The target is a copper chaperone from Chitinophagaceae, possibly a single domain of the protein.

Target sequence: MKKLFVIIALFFSTFAQAQVSKVTLQASGLTCSMCSNSINKALQTLPFVDKVMANIKTSSFDVSFKPGAAVNFDQLKKKVEDAGFFVANLTATANFNNMIVKKDEHYNVGGMNIHFLNANGQVLSGEQTFQVVDKGYVSAKAFKKSQLLTKMECYKTGVAGSCCSKEGLSAGSRIFHVTI

Starting minibinder: PNEDIYLKQLEALEKKSLALLSEDDKKRLKKFFKNSKKMIKKFRRIGKKEGIPRNEVRQAMIQLILNSKKVIKDLQ

This is the structural model for those sequences.
Amino acid sequence: MKKLFVIIALFFSTFAQAQVSKVTLQASGLTCSMCSNSINKALQTLPFVDKVMANIKTSSFDVSFKPGAAVNFDQLKKKVEDAGFFVANLTATANFNNMIVKKDEHYNVGGMNIHFLNANGQVLSGEQTFQVVDKGYVSAKAFKKSQLLTKMECYKTGVAGSCCSKEGLSAGSRIFHVTI
Amino acid sequence: PNEDIYLKQLEALEKKSLALLSEDDKKRLKKFFKNSKKMIKKFRRIGKKEGIPRNEVRQAMIQLILNSKKVIKDLQ
Repeated sequence: MKKLFVIIALFFSTFAQAQVSKVTLQASGLTCSMCSNSINKALQTLPFVDKVMANIKTSSFDVSFKPGAAVNFDQLKKKVEDAGFFVANLTATANFNNMIVKKDEHYNVGGMNIHFLNANGQVLSGEQTFQVVDKGYVSAKAFKKSQLLTKMECYKTGVAGSCCSKEGLSAGSRIFHVTI
Repeated sequence: PNEDIYLKQLEALEKKSLALLSEDDKKRLKKFFKNSKKMIKKFRRIGKKEGIPRNEVRQAMIQLILNSKKVIKDLQ
């Protein structure tokens, strides 16, 4: 009984130590300054966003977050789509404190539930980058290809269901799927 | 620039693309085209208010059309 409490405490400590510091967001087909400025201004309106640096040549935005802020990738995507564009790529940088990541498990990173599709039991420490591969963050071809990495239904739905119940996630909780 | 030309192009693209997609993709695409049409109108308004050269405003509207074609391709 006492050893079980120690194991549970170590688990909770691991979850509390991952923070997302920034993303690089690429919007599809962006070559005009008016278009880039619209997205830049929209992203800056988000309460967890610190700075946005646009690169017109690469159709990308480097977005930094306020320290300790809870981040929401879907709010970033919504701002891009409201401006008339799609997200082509979203790569996030997070700071990890000795987090062991296993295939088809879910972890709290930056206040979001993250499923690492290609993890194999490695330890994440320090700054690491990962790509969001959910529907709406990559092309339909790339999404279908990434489906081969997992049989879990949460990849198709984007939310927790029966496939995730053993981890204690509430049904309908948003899950983002990533490759690292 | 004449925004009606670009609004009509977006409507035609939406009409053709919706016939080829699943119900989830249709809903997402309808919202995308609604937002794109709003942005065409906003670019005209900003261009007039801020004195942006007509060619630059036209190029921004053309970019939205080209982006919508890419979005449709990426959904297929």

All structures and effects on binding here are a model's predictions, presumably reasonable but not measured.

## Positions 25 and 32

Mutating the binder's aspartate 25 to proline and phenylalanine 32 to tyrosine is predicted to diminish binding sharply. In helix 2, Asp25 grazes the target's Lys135, while Phe32 rests on its Gly84, Phe85 and Phe86. The variant cannot be placed reliably on the target. Proline may disturb the helix, but this pairing cannot separate the mutations, and the starting design remains the template.

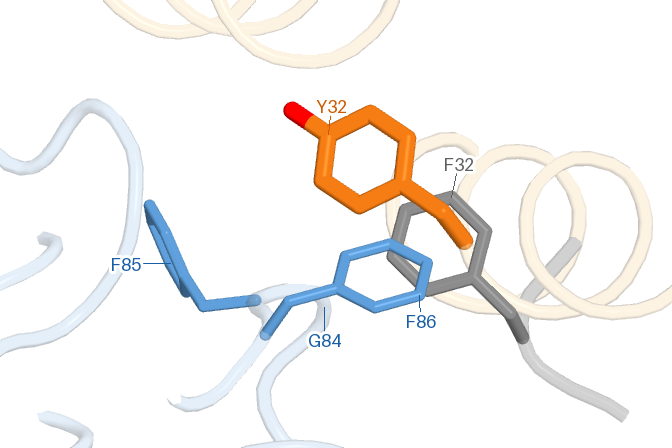
Binder phenylalanine 32 (gray, the old side chain) to tyrosine (orange, the new one), with target Gly84, Phe85 and Phe86 in blue. The close-ups each come from a single predicted structure, whose polar contacts are dashed; only those that persist from model to model count as bonds in the text.

## Position 43

Phenylalanine 43 to tryptophan, in helix 2, gives a poorer predicted binder. The larger ring keeps the packing on target Met34 and Cys35, adds Ser38 and Phe85, and hydrogen-bonds to Ser38. However, binder Asn67 loses its hydrogen bond to the target's Gly84 backbone, so the bulk may shift the binder. Phe43 stays.

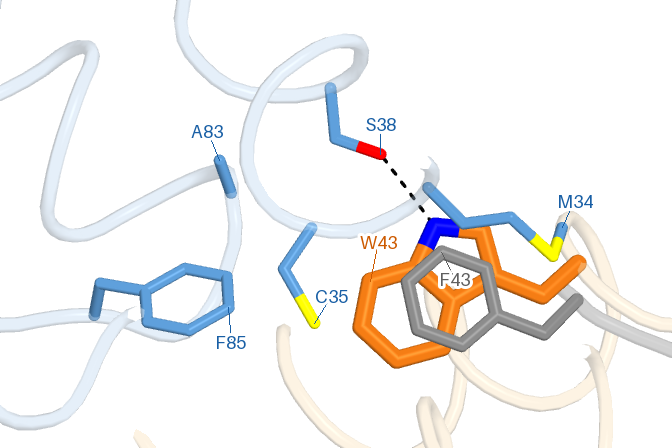
Phenylalanine 43 to tryptophan, with target Met34, Cys35, Ser38, Ala83 and Phe85.

## Position 70

Lysine 70 to leucine, in helix 3, is predicted to boost binding and becomes the template. Lysine brushes target Ser28 and Gly29, and leucine only Gly29, so direct contact explains little. Binder Gln63 gains packing on target Phe85 and binder Asp74 bonds to the Ala140 backbone, although binder Arg28 leaves Phe86. Leucine favors helices and may help seat this one.

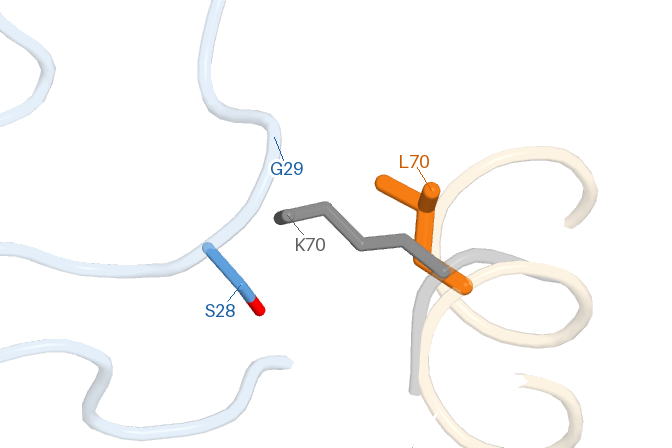
Lysine 70 to leucine, with target Ser28 and Gly29.

## Position 64

With leucine 64 mutated to phenylalanine, the variant scores far below the template. Both side chains reach from helix 3 to target Gly84 and Phe85, and the ring also meets Cys35. Neighboring binder Gln63 loses its packing on Cys35 and Phe85, which suggests crowding despite new contacts farther along the helix. Leu64 is retained.

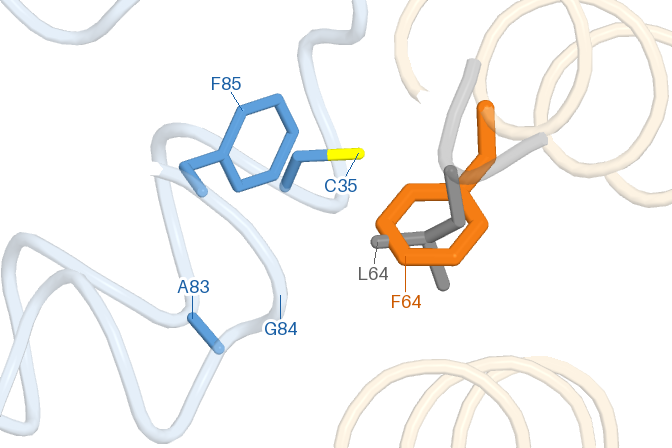
Leucine 64 to phenylalanine, with target Cys35, Ala83, Gly84 and Phe85.

## Position 56

Glutamate 56 to isoleucine leaves predicted binding about the same. This helix 3 residue gives up a hydrogen bond to target Ser33 for a glancing contact with Met34. The bond seems to contribute little, and the template is unchanged.

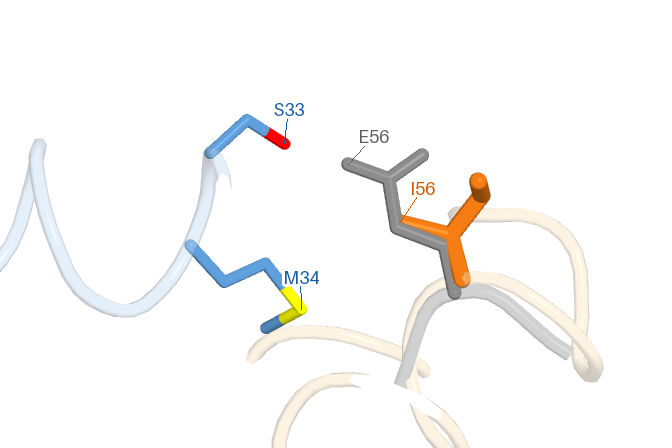
Glutamate 56 to isoleucine, with target Ser33 and Met34.

## Position 35

Asparagine 35 to aspartate, in helix 2, is expected to hurt. Asparagine hydrogen-bonds to the target's Glu81 backbone and lies against Asp82. Aspartate loses that bond and puts a negative charge beside Asp82, a likely repulsion that a new salt bridge from binder Lys31 to Asp82 apparently cannot offset. Asn35 stays.

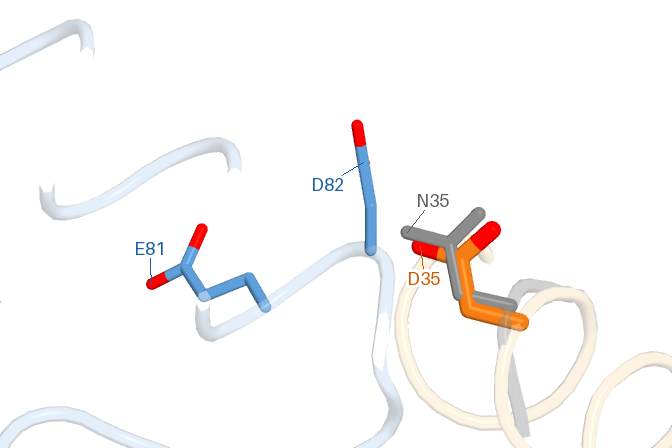
Asparagine 35 to aspartate, with target Glu81 and Asp82.

## Position 43 again

Changing phenylalanine 43 to methionine makes a much poorer predicted binder. In this template the ring covers target Met34, Cys35 and Ser38, whereas methionine reaches only Met34. Binder Val57 also loses contact with Met34, and binder Gln63 with Cys35. A flexible chain probably fills this patch less well than a flat ring, and Phe43 is kept.

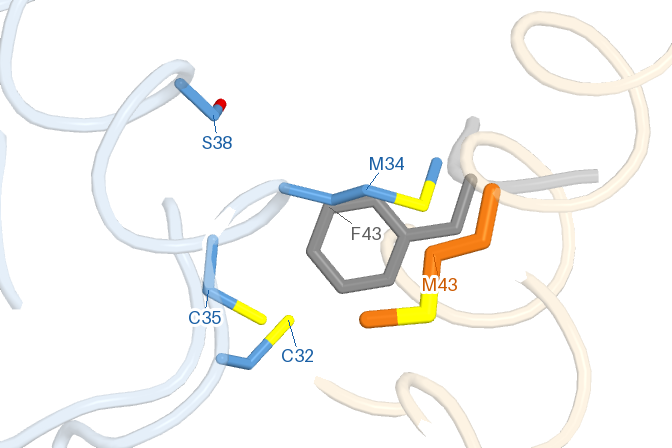
Phenylalanine 43 to methionine, with target Cys32, Met34, Cys35 and Ser38.

## Position 56 again

The glutamate 56 to aspartate variant scores level with the template and is not adopted. The shorter acid loses the hydrogen bond to target Ser33 and just skims Met34. As with isoleucine, that bond appears dispensable.

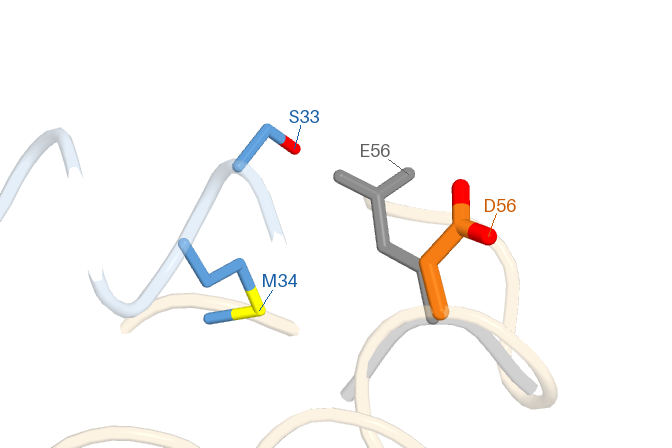
Glutamate 56 to aspartate, with target Ser33 and Met34.

## Position 32

On its own, phenylalanine 32 to tyrosine is expected to make little difference. Tyrosine keeps contact with target Phe85 but gives up Gly84 and Phe86. This tolerance points to Pro25 as the likelier problem in the earlier pair, although the template has since acquired Leu70. Phe32 remains.

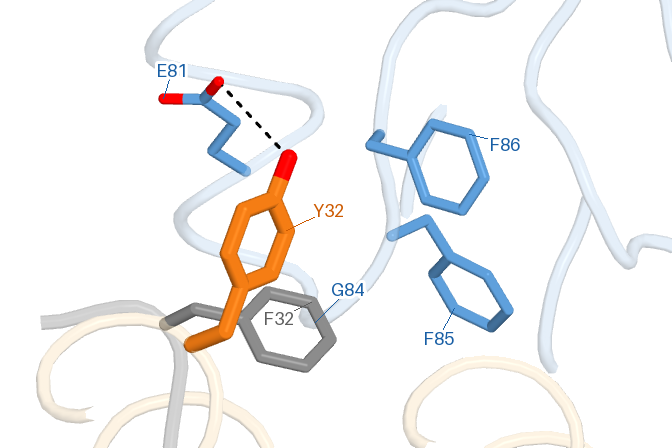
Phenylalanine 32 to tyrosine, with target Glu81, Gly84, Phe85 and Phe86.

## Position 67

Asparagine 67 to methionine, in helix 3, is predicted to diminish binding. Asparagine hydrogen-bonds to target Ser28 and the Gly84 backbone while touching Phe85. Methionine spreads over Ser28, Gly29, Phe85 and Phe86 without those bonds, and binder Phe32 and Gln63 lose some packing. The site seems to prefer a polar anchor, and Asn67 stays.

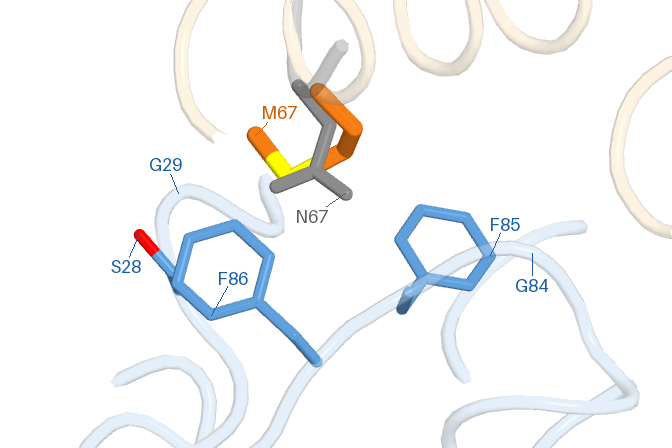
Asparagine 67 to methionine, with target Ser28, Gly29, Gly84, Phe85 and Phe86.

## Positions 36 and 58

Serine 36 to alanine together with arginine 58 to glutamate has no clear effect on predicted binding. Either side chain at 36, in helix 2, only grazes target Gly84, and neither at 58, in helix 3, makes lasting contact with the target. Both mutations are dropped.

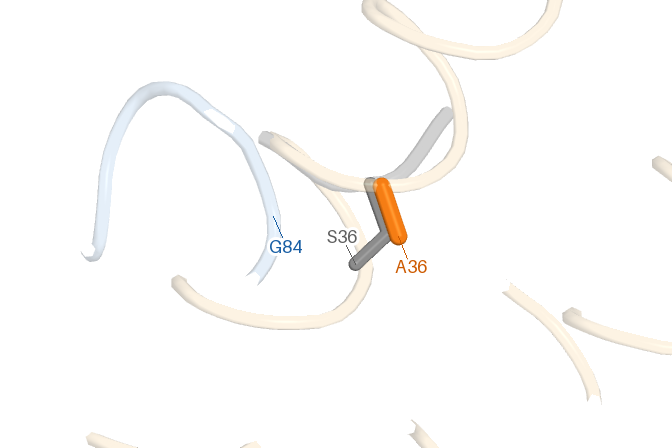
Serine 36 to alanine, with target Gly84.

## Positions 38 and 63

Combining lysine 38 to arginine with glutamine 63 to asparagine yields a better predicted binder, and both enter the template. In helix 2, Arg38 hydrogen-bonds to the target's Asp82 backbone, where lysine had no stable contact. In helix 3, the shorter Asn63 keeps a hydrogen bond to target Thr31 and packs on Cys32, giving up glutamine's bond to the Gly29 backbone and its packing on Cys35 and Phe85. Either mutation, or both, could account for the gain.

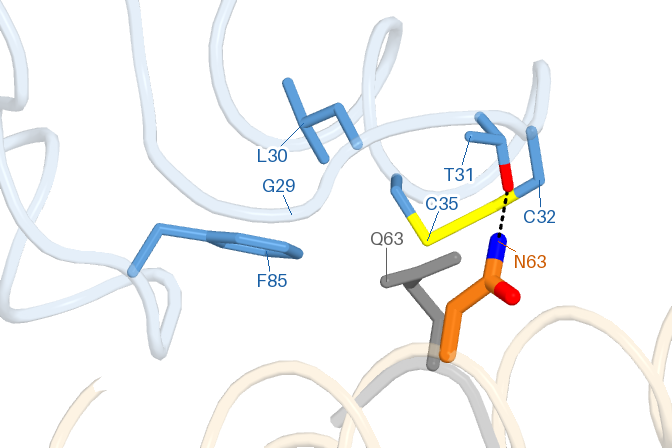
Glutamine 63 to asparagine, with target Gly29, Leu30, Thr31, Cys32, Cys35 and Phe85.

## Position 43 revisited

Phenylalanine 43 to tyrosine is expected to help and is carried forward. Phenylalanine here packs on target Met34 and Cys35, and tyrosine extends to Ser38. Elsewhere, binder Asp24 forms a salt bridge with target Lys135, while binder Leu64 and Asp74 settle against Gly84 and Ala140, respectively. Tyrosine plausibly offers the flat face that methionine lacks and extra reach without tryptophan's width.

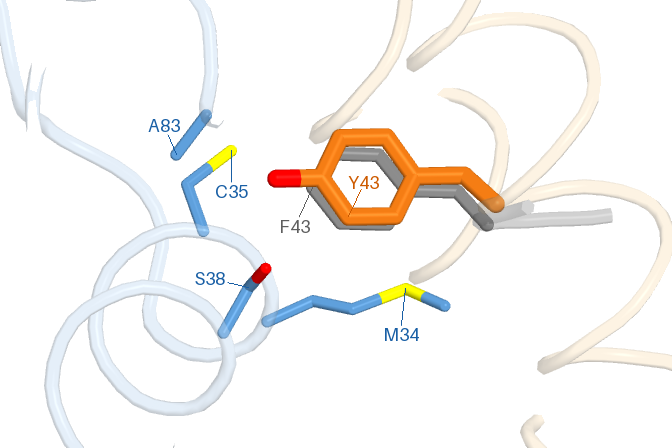
Phenylalanine 43 to tyrosine, with target Met34, Cys35, Ser38 and Ala83.

## Position 66

Leucine 66 to tyrosine, in helix 3, scores about the same as the template. Leucine has no consistent target contact, whereas tyrosine lies against target Thr31. The added contact at this edge brings no predicted benefit, so Leu66 remains.

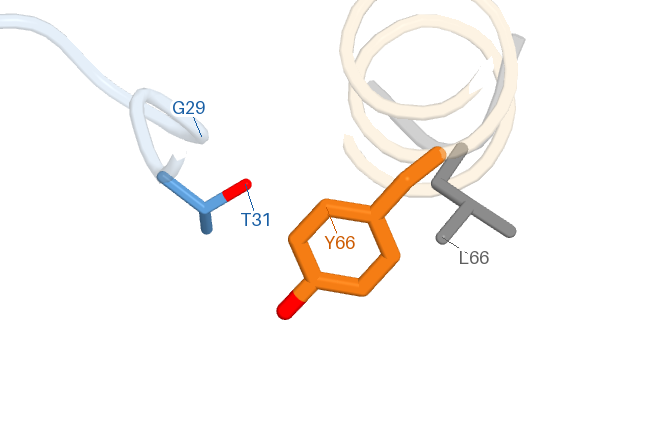
Leucine 66 to tyrosine, with target Gly29 and Thr31.

## Position 28

Mutating arginine 28 to aspartate, in helix 2, scores below the template. Arginine's long side chain lies on target Phe86, while aspartate instead forms a salt bridge with Lys135. Binder Asp24 and Asp25 both lose their bridges to that lysine, with Asp25 turning to target Lys144. The new acid seems to compete for an existing partner at the cost of packing, and Arg28 is kept.

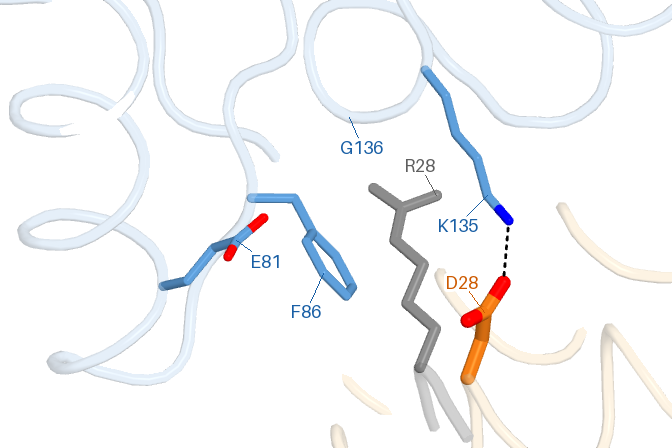
Arginine 28 to aspartate, with target Glu81, Phe86, Lys135 and Gly136.

## Position 71

Valine 71 to lysine, in helix 3, is predicted to diminish binding greatly. Both residues touch target Phe86, but lysine brings a charge to a hydrophobic contact, which is probably costly. Binder Arg28 comes off Phe86, Tyr43 off Ser38, and Asn63 loses a bond to the target's Cys32 backbone. Val71 stays.

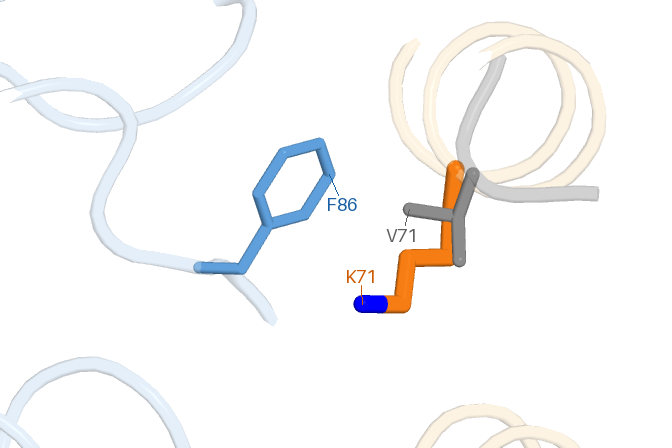
Valine 71 to lysine, with target Phe86.

## Positions 11 and 71

Glutamate 11 to aspartate plus valine 71 to lysine gives a poorer predicted binder and is not kept. Position 11, in helix 1, stays clear of the target. Lys71 again meets target Phe86, while binder Arg28 leaves that ring and sits near the like-charged Lys135, which loses its bridges to binder Asp24 and Asp25. The contacts do not explain why the drop is smaller than with Lys71 alone.

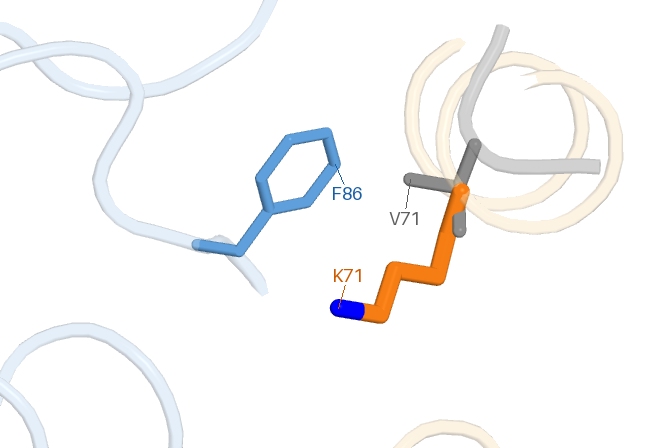
Valine 71 to lysine in the Asp11 variant, with target Phe86.

## The best design

The best design carries lysine 38 to arginine, phenylalanine 43 to tyrosine, glutamine 63 to asparagine and lysine 70 to leucine. It is a far better predicted binder than the starting design, with a confidently modelled interface.

Final sequence: PNEDIYLKQLEALEKKSLALLSEDDKKRLKKFFKNSKRMIKKYRRIGKKEGIPRNEVRQAMINLILNSKLVIKDLQ

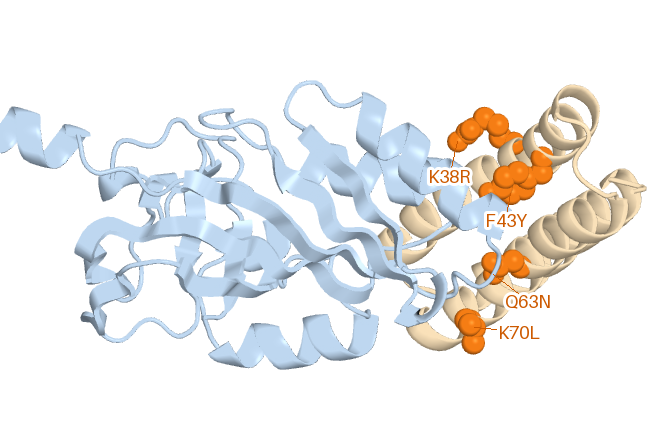
The final complex, with the target pale blue, the binder pale orange and the mutated side chains as orange spheres.

## What the target wants

The predictions favor helices 2 and 3 covering two hydrophobic patches. At the target's Met34 and Cys35, binder position 43 does best with tyrosine, supported on Met34 by Ile46, Ile52 and Ala60. Tryptophan and especially methionine fare worse. Along the target's Gly84 to Phe86, they favor leucine at 64, valine at 71, phenylalanine or tyrosine at 32, and the long Arg28. Avoid phenylalanine at 64 and lysine at 71.

Around these patches, the predictions favor hydrogen bonds to the target's backbone: binder Asn35 to Glu81, Asn67 to Gly84, and the jointly introduced Arg38 and Asn63 to Asp82 and the Gly29 to Cys32 stretch, respectively. Binder Asp24 and Asp25 pair with target Lys135, and Leu70 is preferred to lysine despite little direct contact. Avoid aspartate at 28 or 35, methionine at 67 and probably proline at 25. Positions 36, 56, 58 and 66 tolerate the mutations tried but show no predicted gain.